Editing an antibody against methylphosphotriester-DNA alkyltransferase

The target is methylphosphotriester-DNA alkyltransferase from Bacillales.

Target sequence: MNVEFFQSIQEVEAAGYRACKRCQPEIECSPQTQLIQQVTSFIINAYKQKVTLQDMADHVGISPFYLERLFKQVKAETPRAYLEKIRIDKAAHLLKHTDYTSLEICYEAGFQSPSNFYKVFRRLKNCSPTEYRNL

Starting antibody Fv, numbered sequentially along each chain: VH: EVQLQQSGPELVKPGASVKISCKTSGYTFTDYSIYWVKQSLGKSLEWIGGNLLLLGDTTYKQFFKGKATLTVDKSSSTAYMELRSLTSEDSAVYYCARELIIGLGAMAFWGQGTSVTVSS VL: DIVMTQSQKFMSTSVGDRVSVTCKSSQNIYRYLAWYQQKPGQSPKALIYSASNRLSGVPDHFTGSGSGTDFTLTISNVQSADLAEYFCQQYYSAVQTFGGGTKLEIK

This is the structural model for those sequences.
Amino acid sequence: MNVEFFQSIQEVEAAGYRACKRCQPEIECSPQTQLIQQVTSFIINAYKQKVTLQDMADHVGISPFYLERLFKQVKAETPRAYLEKIRIDKAAHLLKHTDYTSLEICYEAGFQSPSNFYKVFRRLKNCSPTEYRNL
Amino acid sequence: EVQLQQSGPELVKPGASVKISCKTSGYTFTDYSIYWVKQSLGKSLEWIGGNLLLLGDTTYKQFFKGKATLTVDKSSSTAYMELRSLTSEDSAVYYCARELIIGLGAMAFWGQGTSVTVSS
Amino acid sequence: DIVMTQSQKFMSTSVGDRVSVTCKSSQNIYRYLAWYQQKPGQSPKALIYSASNRLSGVPDHFTGSGSGTDFTLTISNVQSADLAEYFCQQYYSAVQTFGGGTKLEIK
């Protein structure tokens, strides 16, 4: 289930890249798109660990300022917001597919504090983790 | 291979304007940021600003807003800096420089410098 | 703006010595720091990026170290060709800044 979830996300991201080349096979994807795909791939693989804007920027060899601006231009959100979305999607999946406690799910999704987990979950899902599980 | 060729020396009167060119070659002009740096005689390097071409953005150090205008001509792969309302304090050597790696702000490729002398 | 401070404006040394040029930032810039060498009458030349990475063609007796707020350029086995001014520069923020420079004199 967790492996299938990650493969599904990676397949969606990879499919977007292939679709870009399929529509215009004689044209490479832009440098912007290539850089951001490297960042999103890094986030998807490292979300459970402590991941900073610095770690993301270092992974692709650019400054944190440049990454923040470029990521916003391409994804219409910050790198941090994208990381939170990935973590909450993981948590939501675990809530529906396991008997793990909310505390276990918090740490399995990569959050470092339960209070932050509950706040971000309610913001992104419009309900508590307990409510989400019972839907 | 990467080359930045600046326009020649300028001797001008106070109150005038100058436009310094920085013609580039050996790389894809629109992928890399170009920065401008001032160096007065015997003084440190001062970062003026830059064209972040891949982002479509221009940044300035606050002190140079209103003094410097940074533009580009993509068809000729040339960056420009216009300095206006010149005073003796604007007398300096001005450099253009390209970043080492796309999105990395370290300046690896430098023009030869353009001397601007403002005298009455 | 982030202030970069090179507290030593002048340093005098002899061929074969080991010299350390220091640079301090007014805030955490992690490792987003470069070092430049400027010889008399020449454009600046980048030596180090990301605090410790030498550019291609830079002699290995130049070593960059540090992170956060404190950075050092070490010149081991100083040579007469190292007569120059050395500048640090942060590129962490959108507005970049240089240190005041350190002039190295070789006896």
């Amino acid at each position: 289930m967790n492996v299938e979830f990650f493969q599904s996300i990676q397949e969606v991201e990879a499919a977007g890249y292939r679709a870009c080349k399929r529509c215009q096979p004689e044209i490479e994807c832009s440098p912007q798109t290539q850089l951001i795909q490297q960042v999103t791939s890094f986030i998807i693989n490292a979300y459970k660990q402590k991941v900073t804007l610095q770690d993301m920027a270092d992974h692709v060899g650019i400054s944190p300022f440049y990454l923040e601006r470029l990521f916003k231009q391409v994804k219409a959100e910050t790198p941090r917001a994208y990381l939170e979305k990935i973590r909450i999607d993981k948590a939501a999946h675990l809530l529906k597919h396991t008997d793990y406690t909310s505390l276990e799910i918090c740490y399995e999704a990569g959050f470092q504090s339960p209070s932050n987990f509950y706040k971000v979950f309610r913001r992104l899902k419009n309900c508590s983790p307990t409510e989400y599980r019972n839907l | 291979e990467v080359q930045l060729q600046q326009s020649g020396p300028e001797l001008v009167k106070p109150g005038a304007s100058v436009k310094i060119s920085c013609k580039t070659s050996g790389y894809t002009f629109t992928d890399y940021s170009i920065y401008w740096v001032k160096q007065s005689l015997g003084k440190s390097l001062e970062w003026i600003g830059g064209n972040l071409l891949l982002l479509g953005d221009t940044t300035y150090k606050q002190f140079f807003k209103g003094k410097a205008t940074l533009t580009v001509d993509k068809s000729s792969s040339t960056a420009y800096m216009e300095l206006r309302s010149l005073t003796s304090e604007d007398s300096a050597v001005y450099y253009c420089a390209r970043e080492l790696i796309i999105g990395l702000g370290a300046m690896a490729f430098w023009g030869q410098g353009t001397s601007v002398t403002v005298s009455s | 703006d982030i202030v970069m401070t090179q507290s030593q404006k002048f340093m005098s040394t002899s061929v074969g010595d080991r010299v350390s040029v220091t640079c301090k930032s007014s805030q955490n810039i992690y490792r987003y720091l470069a070092w430049y060498q400027q010889k008399p009458g020449q454009s600046p030349k980048a030596l180090i990026y990301s605090a410790s990475n030498r550019l291609s063609g830079v002699p290995d007796h130049f070593t960059g170290s540090g992170s956060g707020t404190d950075f050092t350029l070490t010149i081991s086995n100083v040579q007469s060709a190292d007569l120059a001014e050395y500048f640090c520069q942060q590129y962490y923020s959108a507005v970049q800044t240089f240190g005041g420079g350190t002039k190295l004199e070789i006896k």

All structures and binding effects described here are computed rather than measured.

Step 1. Changing H: aspartate 31 to glutamate and L: alanine 94 to leucine is predicted to reduce affinity (H: and L: mark the antibody's heavy and light chains; target residues have no prefix). Beforehand, H:Asp31 grazes Pro31 and L:Ala94 rests against Phe65. Leucine may crowd that ring, but the variant cannot be placed reliably, so the cause is uncertain. The starting design remains the incumbent, the best so far.

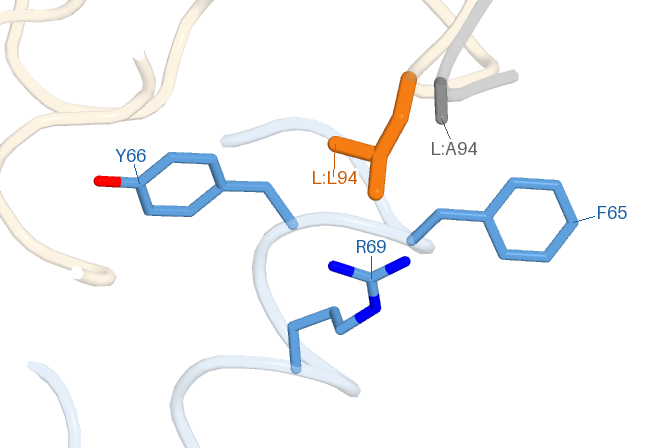
L: alanine 94 to leucine near Phe65, Tyr66 and Arg69, with the old side chain gray, the new one orange and target residues blue. Each close-up shows one of several predicted models, with close polar atoms joined by dashes; only those that persist from model to model count as bonds in the text.

Step 2. Benchmarked against the incumbent, the variant with L: tyrosine 32 to asparagine and L: serine 93 to aspartate ranks higher for predicted binding. L:Tyr32 hydrogen-bonds to Asp58 and lies against Ser63 and Pro64, whereas L:Asn32 hydrogen-bonds to Gln54. L:Asp93, like the serine, only brushes Phe65. A compact amide may suit this polar patch, though either edit could be responsible. Both are kept.

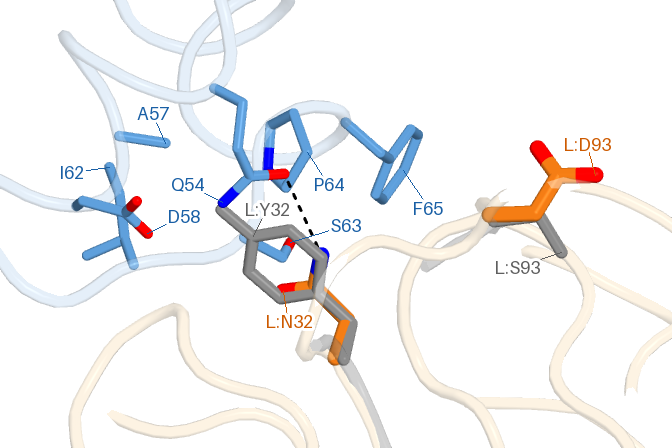
L: tyrosine 32 to asparagine and L: serine 93 to aspartate, near Gln54, Asp58 and Phe65.

Step 3. After H: glycine 105 to serine and L: glutamine 96 to leucine, modelled affinity is reduced. Neither original residue holds a steady target contact, and the variant has no dependable pose, so contacts cannot explain the loss. The incumbent stays.

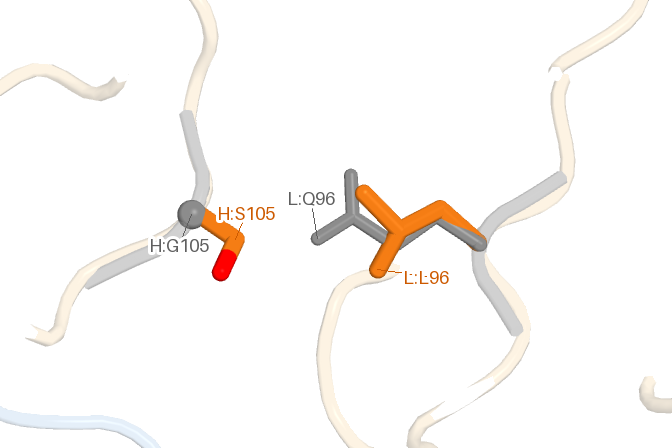
H: glycine 105 to serine and L: glutamine 96 to leucine, with no target residue close enough to draw.

Step 4. The expected effect of H: aspartate 31 to leucine with H: glycine 105 to serine is to improve binding. H:Leu31 trades a faint touch on Pro31 for packing against Glu13, plausibly helped by removing a negative charge near that acid. H:Ser105 now skims Ser63 and Phe65, and H:Thr59 gains a hydrogen bond to Arg69. Both edits carry forward, although the serine also belongs to the losing pair in step 3.

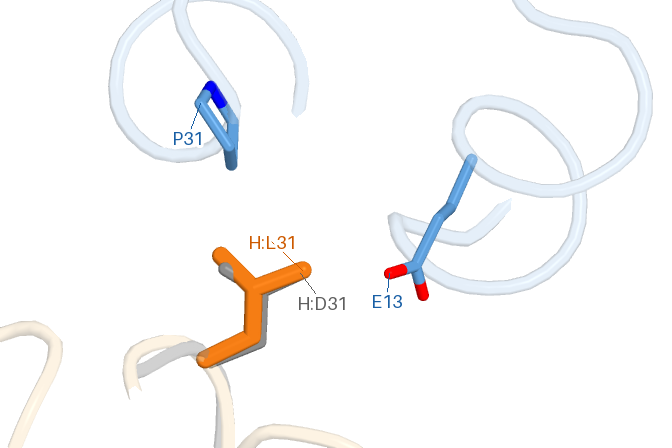
H: aspartate 31 to leucine near Glu13 and Pro31, with the old binder laid onto the new pose.

Step 5. In the modelled complex, H: tyrosine 35 to leucine with H: leucine 52 to methionine is an affinity-reducing change. H:Met52 settles against Phe65, where the leucine only grazes Phe65 and Arg69, but H:Leu35 loses the tyrosine's light contact with Phe65. The tyrosine may help support the binding loops. Neither edit is kept.

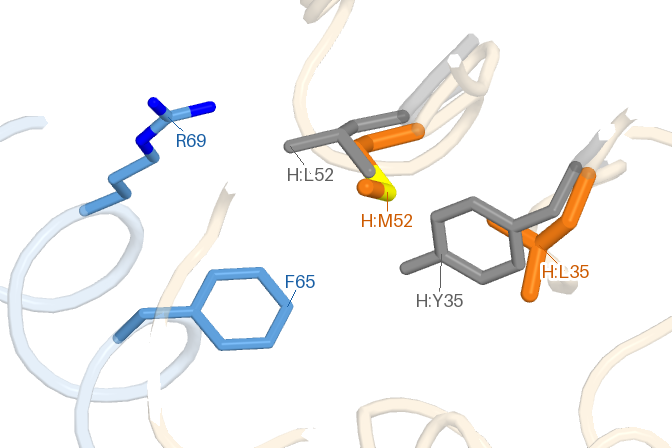
H: leucine 52 to methionine and H: tyrosine 35 to leucine, near Phe65 and Arg69.

Step 6. Against the incumbent, H: glutamate 99 to aspartate with H: isoleucine 101 to arginine ranks higher for computed binding. Neither acid steadily contacts the target. H:Ile101 brushes Phe6 and Gly61, and H:Arg101 only Gly61, so the contacts leave the gain unexplained. Both edits join the incumbent.

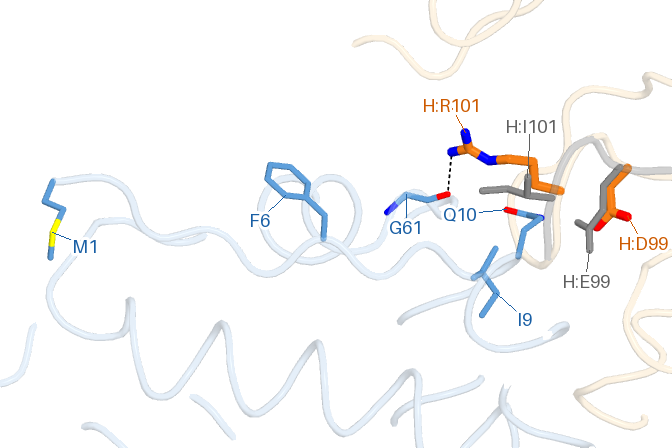
H: isoleucine 101 to arginine and H: glutamate 99 to aspartate, with Phe6, Gln10 and Gly61.

Step 7. Predicted affinity after H: leucine 55 to valine and H: glycine 103 to valine is greatly reduced. In the incumbent, H:Leu55 nestles among Tyr66, Arg69 and Leu70 while its backbone hydrogen-bonds to Gln73, and the H:Gly103 backbone hydrogen-bonds to Ser63. No reliable pose emerges for the variant. Valine branches close to the backbone, so it could both shorten the leucine's reach and strain the glycine's loop. Both edits are dropped.

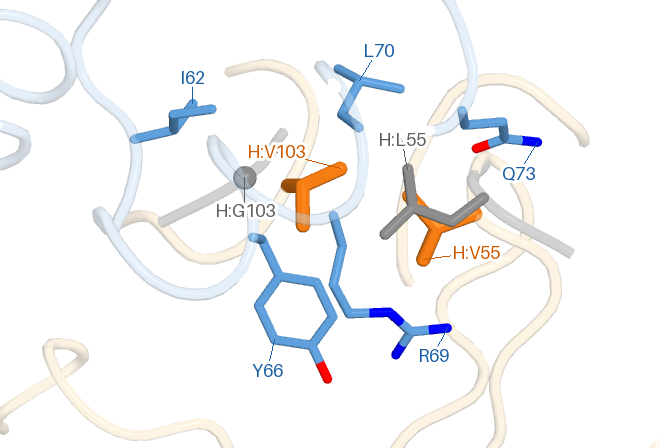
H: leucine 55 to valine and H: glycine 103 to valine, near Tyr66, Arg69 and Leu70.

Step 8. H: isoleucine 102 to leucine with L: aspartate 93 to leucine does essentially nothing to predicted binding. H:Leu102 keeps glancing contacts with Ile62 and Tyr66 and adds others with Pro31 and Leu35, while L:Leu93 still only skims Phe65. Such loose contacts seem to offer little. The incumbent stands.

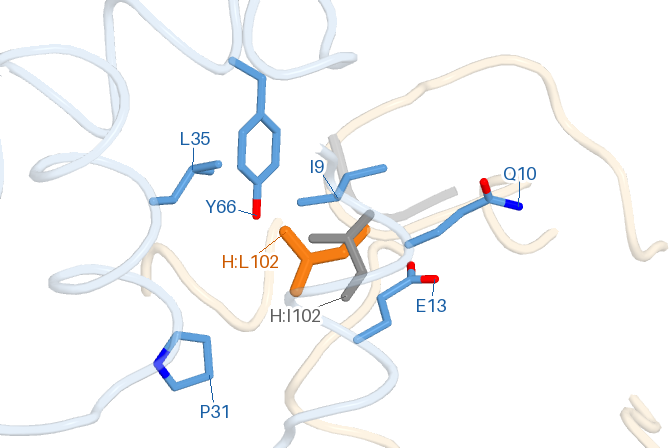
H: isoleucine 102 to leucine near Pro31, Leu35 and Tyr66.

Step 9. Together, H: alanine 108 to glycine, L: valine 95 to proline and L: glutamine 96 to leucine are predicted to enhance affinity. The first two positions have no steady target contact before or after. L:Leu96 packs against Phe65, which the glutamine merely grazes, giving the ring a nonpolar partner. Elsewhere, H:Thr28 gains packing and hydrogen bonds with Glu13, while H:Leu54 releases Gln32 and H:Leu55 loses its bond to Gln73. Given step 3, any benefit of L:Leu96 probably depends on its surroundings. All three edits are kept.

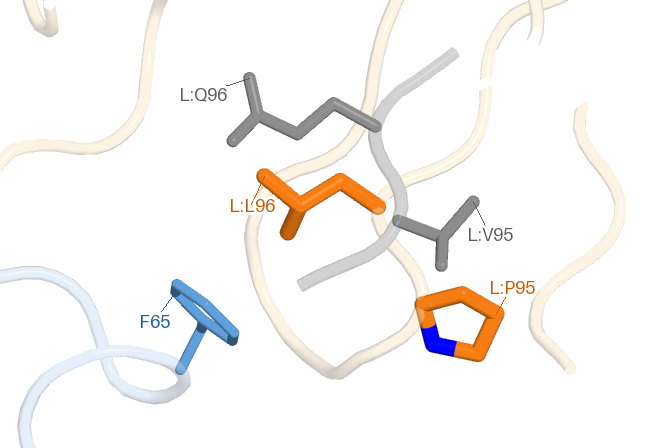
L: glutamine 96 to leucine and L: valine 95 to proline, with Phe65.

Step 10. Compared with the incumbent, H: leucine 55 to isoleucine with H: arginine 101 to tyrosine ranks about equally for modelled binding. H:Ile55 preserves the backbone bond to Gln32 and the packing against Tyr66, Arg69 and Leu70, suggesting that branching is tolerable when bulk is retained. H:Tyr101 loses the arginine's contact with Gln10, and H:Thr28 leaves Glu13, while the H:Gly56 backbone gains a bond to Gln73. Neither edit is adopted.

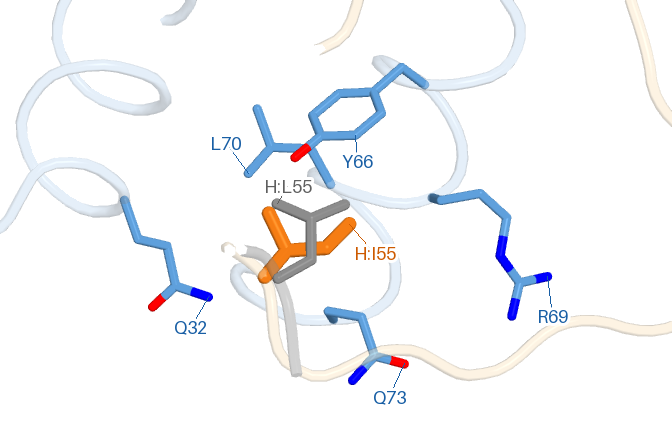
H: leucine 55 to isoleucine near Gln32, Tyr66, Arg69 and Leu70.

Step 11. Following H: leucine 31 to aspartate, H: arginine 101 to threonine and H: serine 105 to glutamate, computed affinity falls. H:Asp31 gives up packing against Val12, Glu13 and Tyr17, H:Thr101 loses Gln10, and H:Thr28 detaches from Glu13. H:Glu105 retains the serine's bond to Ser63 and contact with Phe65. Lost packing and repulsion from Glu13 are plausible causes, consistent with step 4. The incumbent stays.

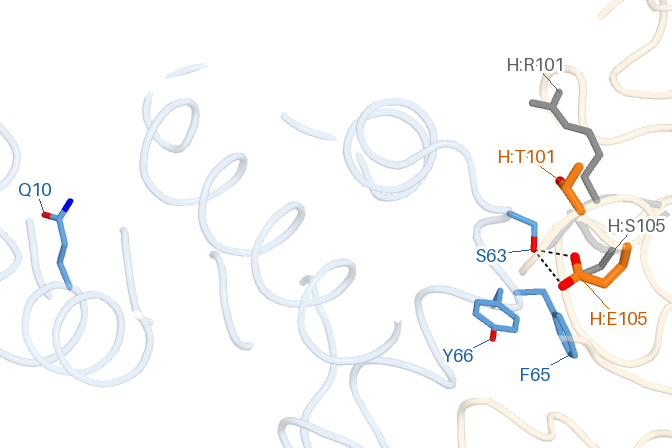
H: serine 105 to glutamate and H: arginine 101 to threonine, near Gln10, Ser63 and Phe65.

Step 12. The predicted effect of H: aspartate 57 to glycine, L: tyrosine 91 to phenylalanine and L: aspartate 93 to lysine is to reduce binding sharply. In the incumbent, H:Asp57 forms a salt bridge with Arg69 and leans on Gln73, L:Tyr91 lies against Ser63, and L:Asp93 brushes Phe65. Removing the salt bridge is a natural suspect, but the variant lacks a trustworthy pose and no edit is isolated. All are discarded.

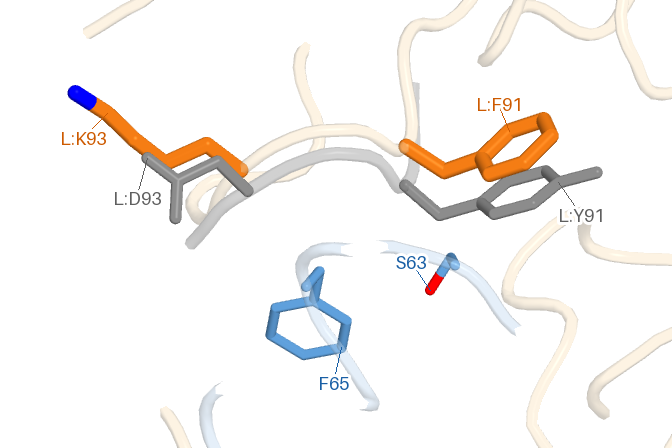
L: tyrosine 91 to phenylalanine and L: aspartate 93 to lysine, near Ser63 and Phe65.

Step 13. For the modelled complex, H: threonine 28 to tyrosine with H: threonine 58 to aspartate is an affinity-reducing change. H:Tyr28 reaches Tyr17 but forfeits the threonine's hold on Glu13. H:Asp58 turns a faint contact with Arg69 into a backbone hydrogen bond. Packing also disappears between H:Leu31 and Val12, H:Trp47 and Phe65, and H:Leu54 and Ile9, which may outweigh the gains. The incumbent remains.

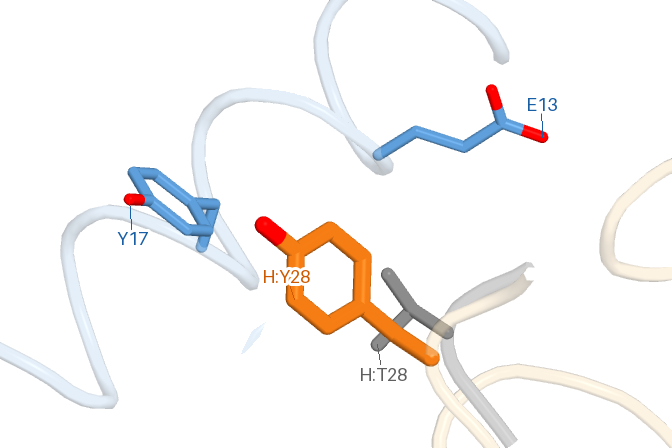
H: threonine 28 to tyrosine near Glu13 and Tyr17.

Step 14. Benchmarked against the incumbent, the variant with H: threonine 28 to serine, H: leucine 55 to threonine and L: leucine 96 to isoleucine ranks far lower for predicted binding. H:Ser28 loses Glu13, L:Ile96 loses Phe65, and H:Thr55 keeps only Tyr66 and Leu70. H:Leu54 swaps Ile9 for Gln32, while H:Trp47 leaves Phe65 and H:Ile102 loses a backbone bond to Gln10. Small changes in shape and polarity apparently add up. None is kept.

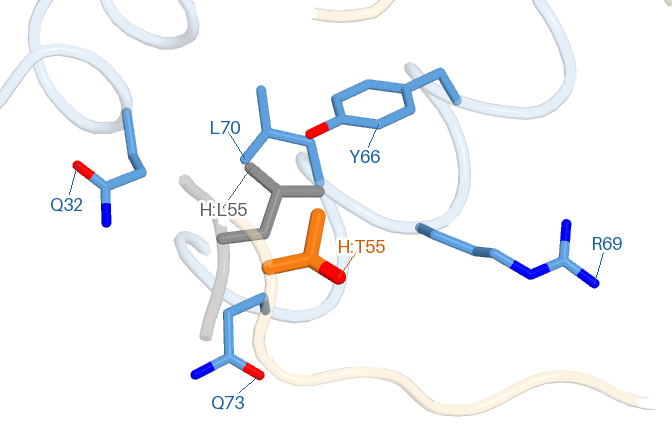
H: leucine 55 to threonine near Tyr66, Arg69 and Leu70.

Step 15. Expected affinity after H: leucine 52 to serine and H: leucine 54 to phenylalanine is much reduced. H:Leu52 sits against Phe65, Tyr66 and Arg69, whereas serine scarcely reaches the latter two. H:Phe54 keeps Pro31 and engages Gln32 and Tyr66 in place of Ile9. H:Leu55 regains its bond to Gln73, but H:Thr28 loses Glu13. The new contacts probably cannot offset a gap beside Phe65, and both edits are dropped.

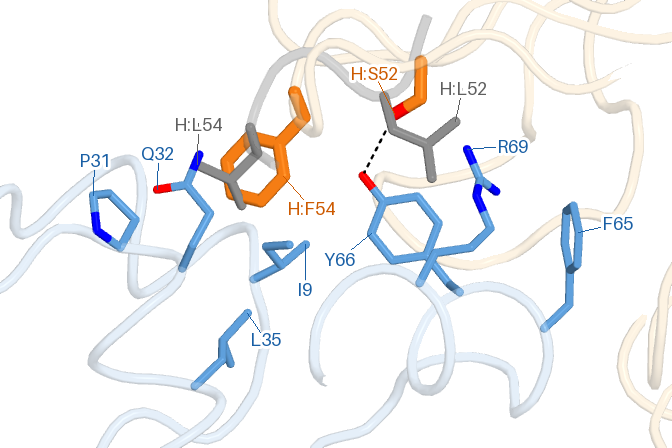
H: leucine 54 to phenylalanine and H: leucine 52 to serine, near Pro31, Phe65 and Tyr66.

The best design overall is the incumbent from step 9, which also carries the edits of steps 2, 4 and 6. Its predicted binding is far better than the start's, and its interface is modelled with moderate confidence.

Final sequence: VH: EVQLQQSGPELVKPGASVKISCKTSGYTFTLYSIYWVKQSLGKSLEWIGGNLLLLGDTTYKQFFKGKATLTVDKSSSTAYMELRSLTSEDSAVYYCARDLRIGLSAMGFWGQGTSVTVSS VL: DIVMTQSQKFMSTSVGDRVSVTCKSSQNIYRNLAWYQQKPGQSPKALIYSASNRLSGVPDHFTGSGSGTDFTLTISNVQSADLAEYFCQQYYDAPLTFGGGTKLEIK

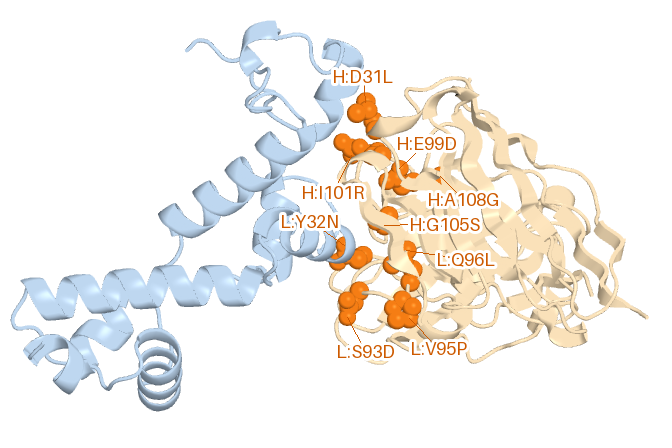
The final complex, with the target pale blue, the binder pale orange and side chains that differ from the start as orange spheres.

Because the edits come in groups, preferences at single positions are inferences. The predictions favor a nonpolar enclosure for Phe65, formed by aromatic H:Tyr35 and H:Trp47, aliphatic H:Leu52 and L:Leu96, and small L:Ala94. Beside it, they favor leucine or isoleucine at H:55 against Tyr66, Arg69 and Leu70, and an acid at H:57 to pair with Arg69.

Around Glu13, they favor hydrogen-bonding H:Thr28 and nonpolar H:Leu31. Ser63 is met by the backbone of H:Gly103 and by polar H:Ser105, and Gln54 by the compact L:Asn32. The predictions argue against an acid at H:31, smaller residues at H:52 or H:55, added bulk at H:103 or L:94, and losing the charge at H:57.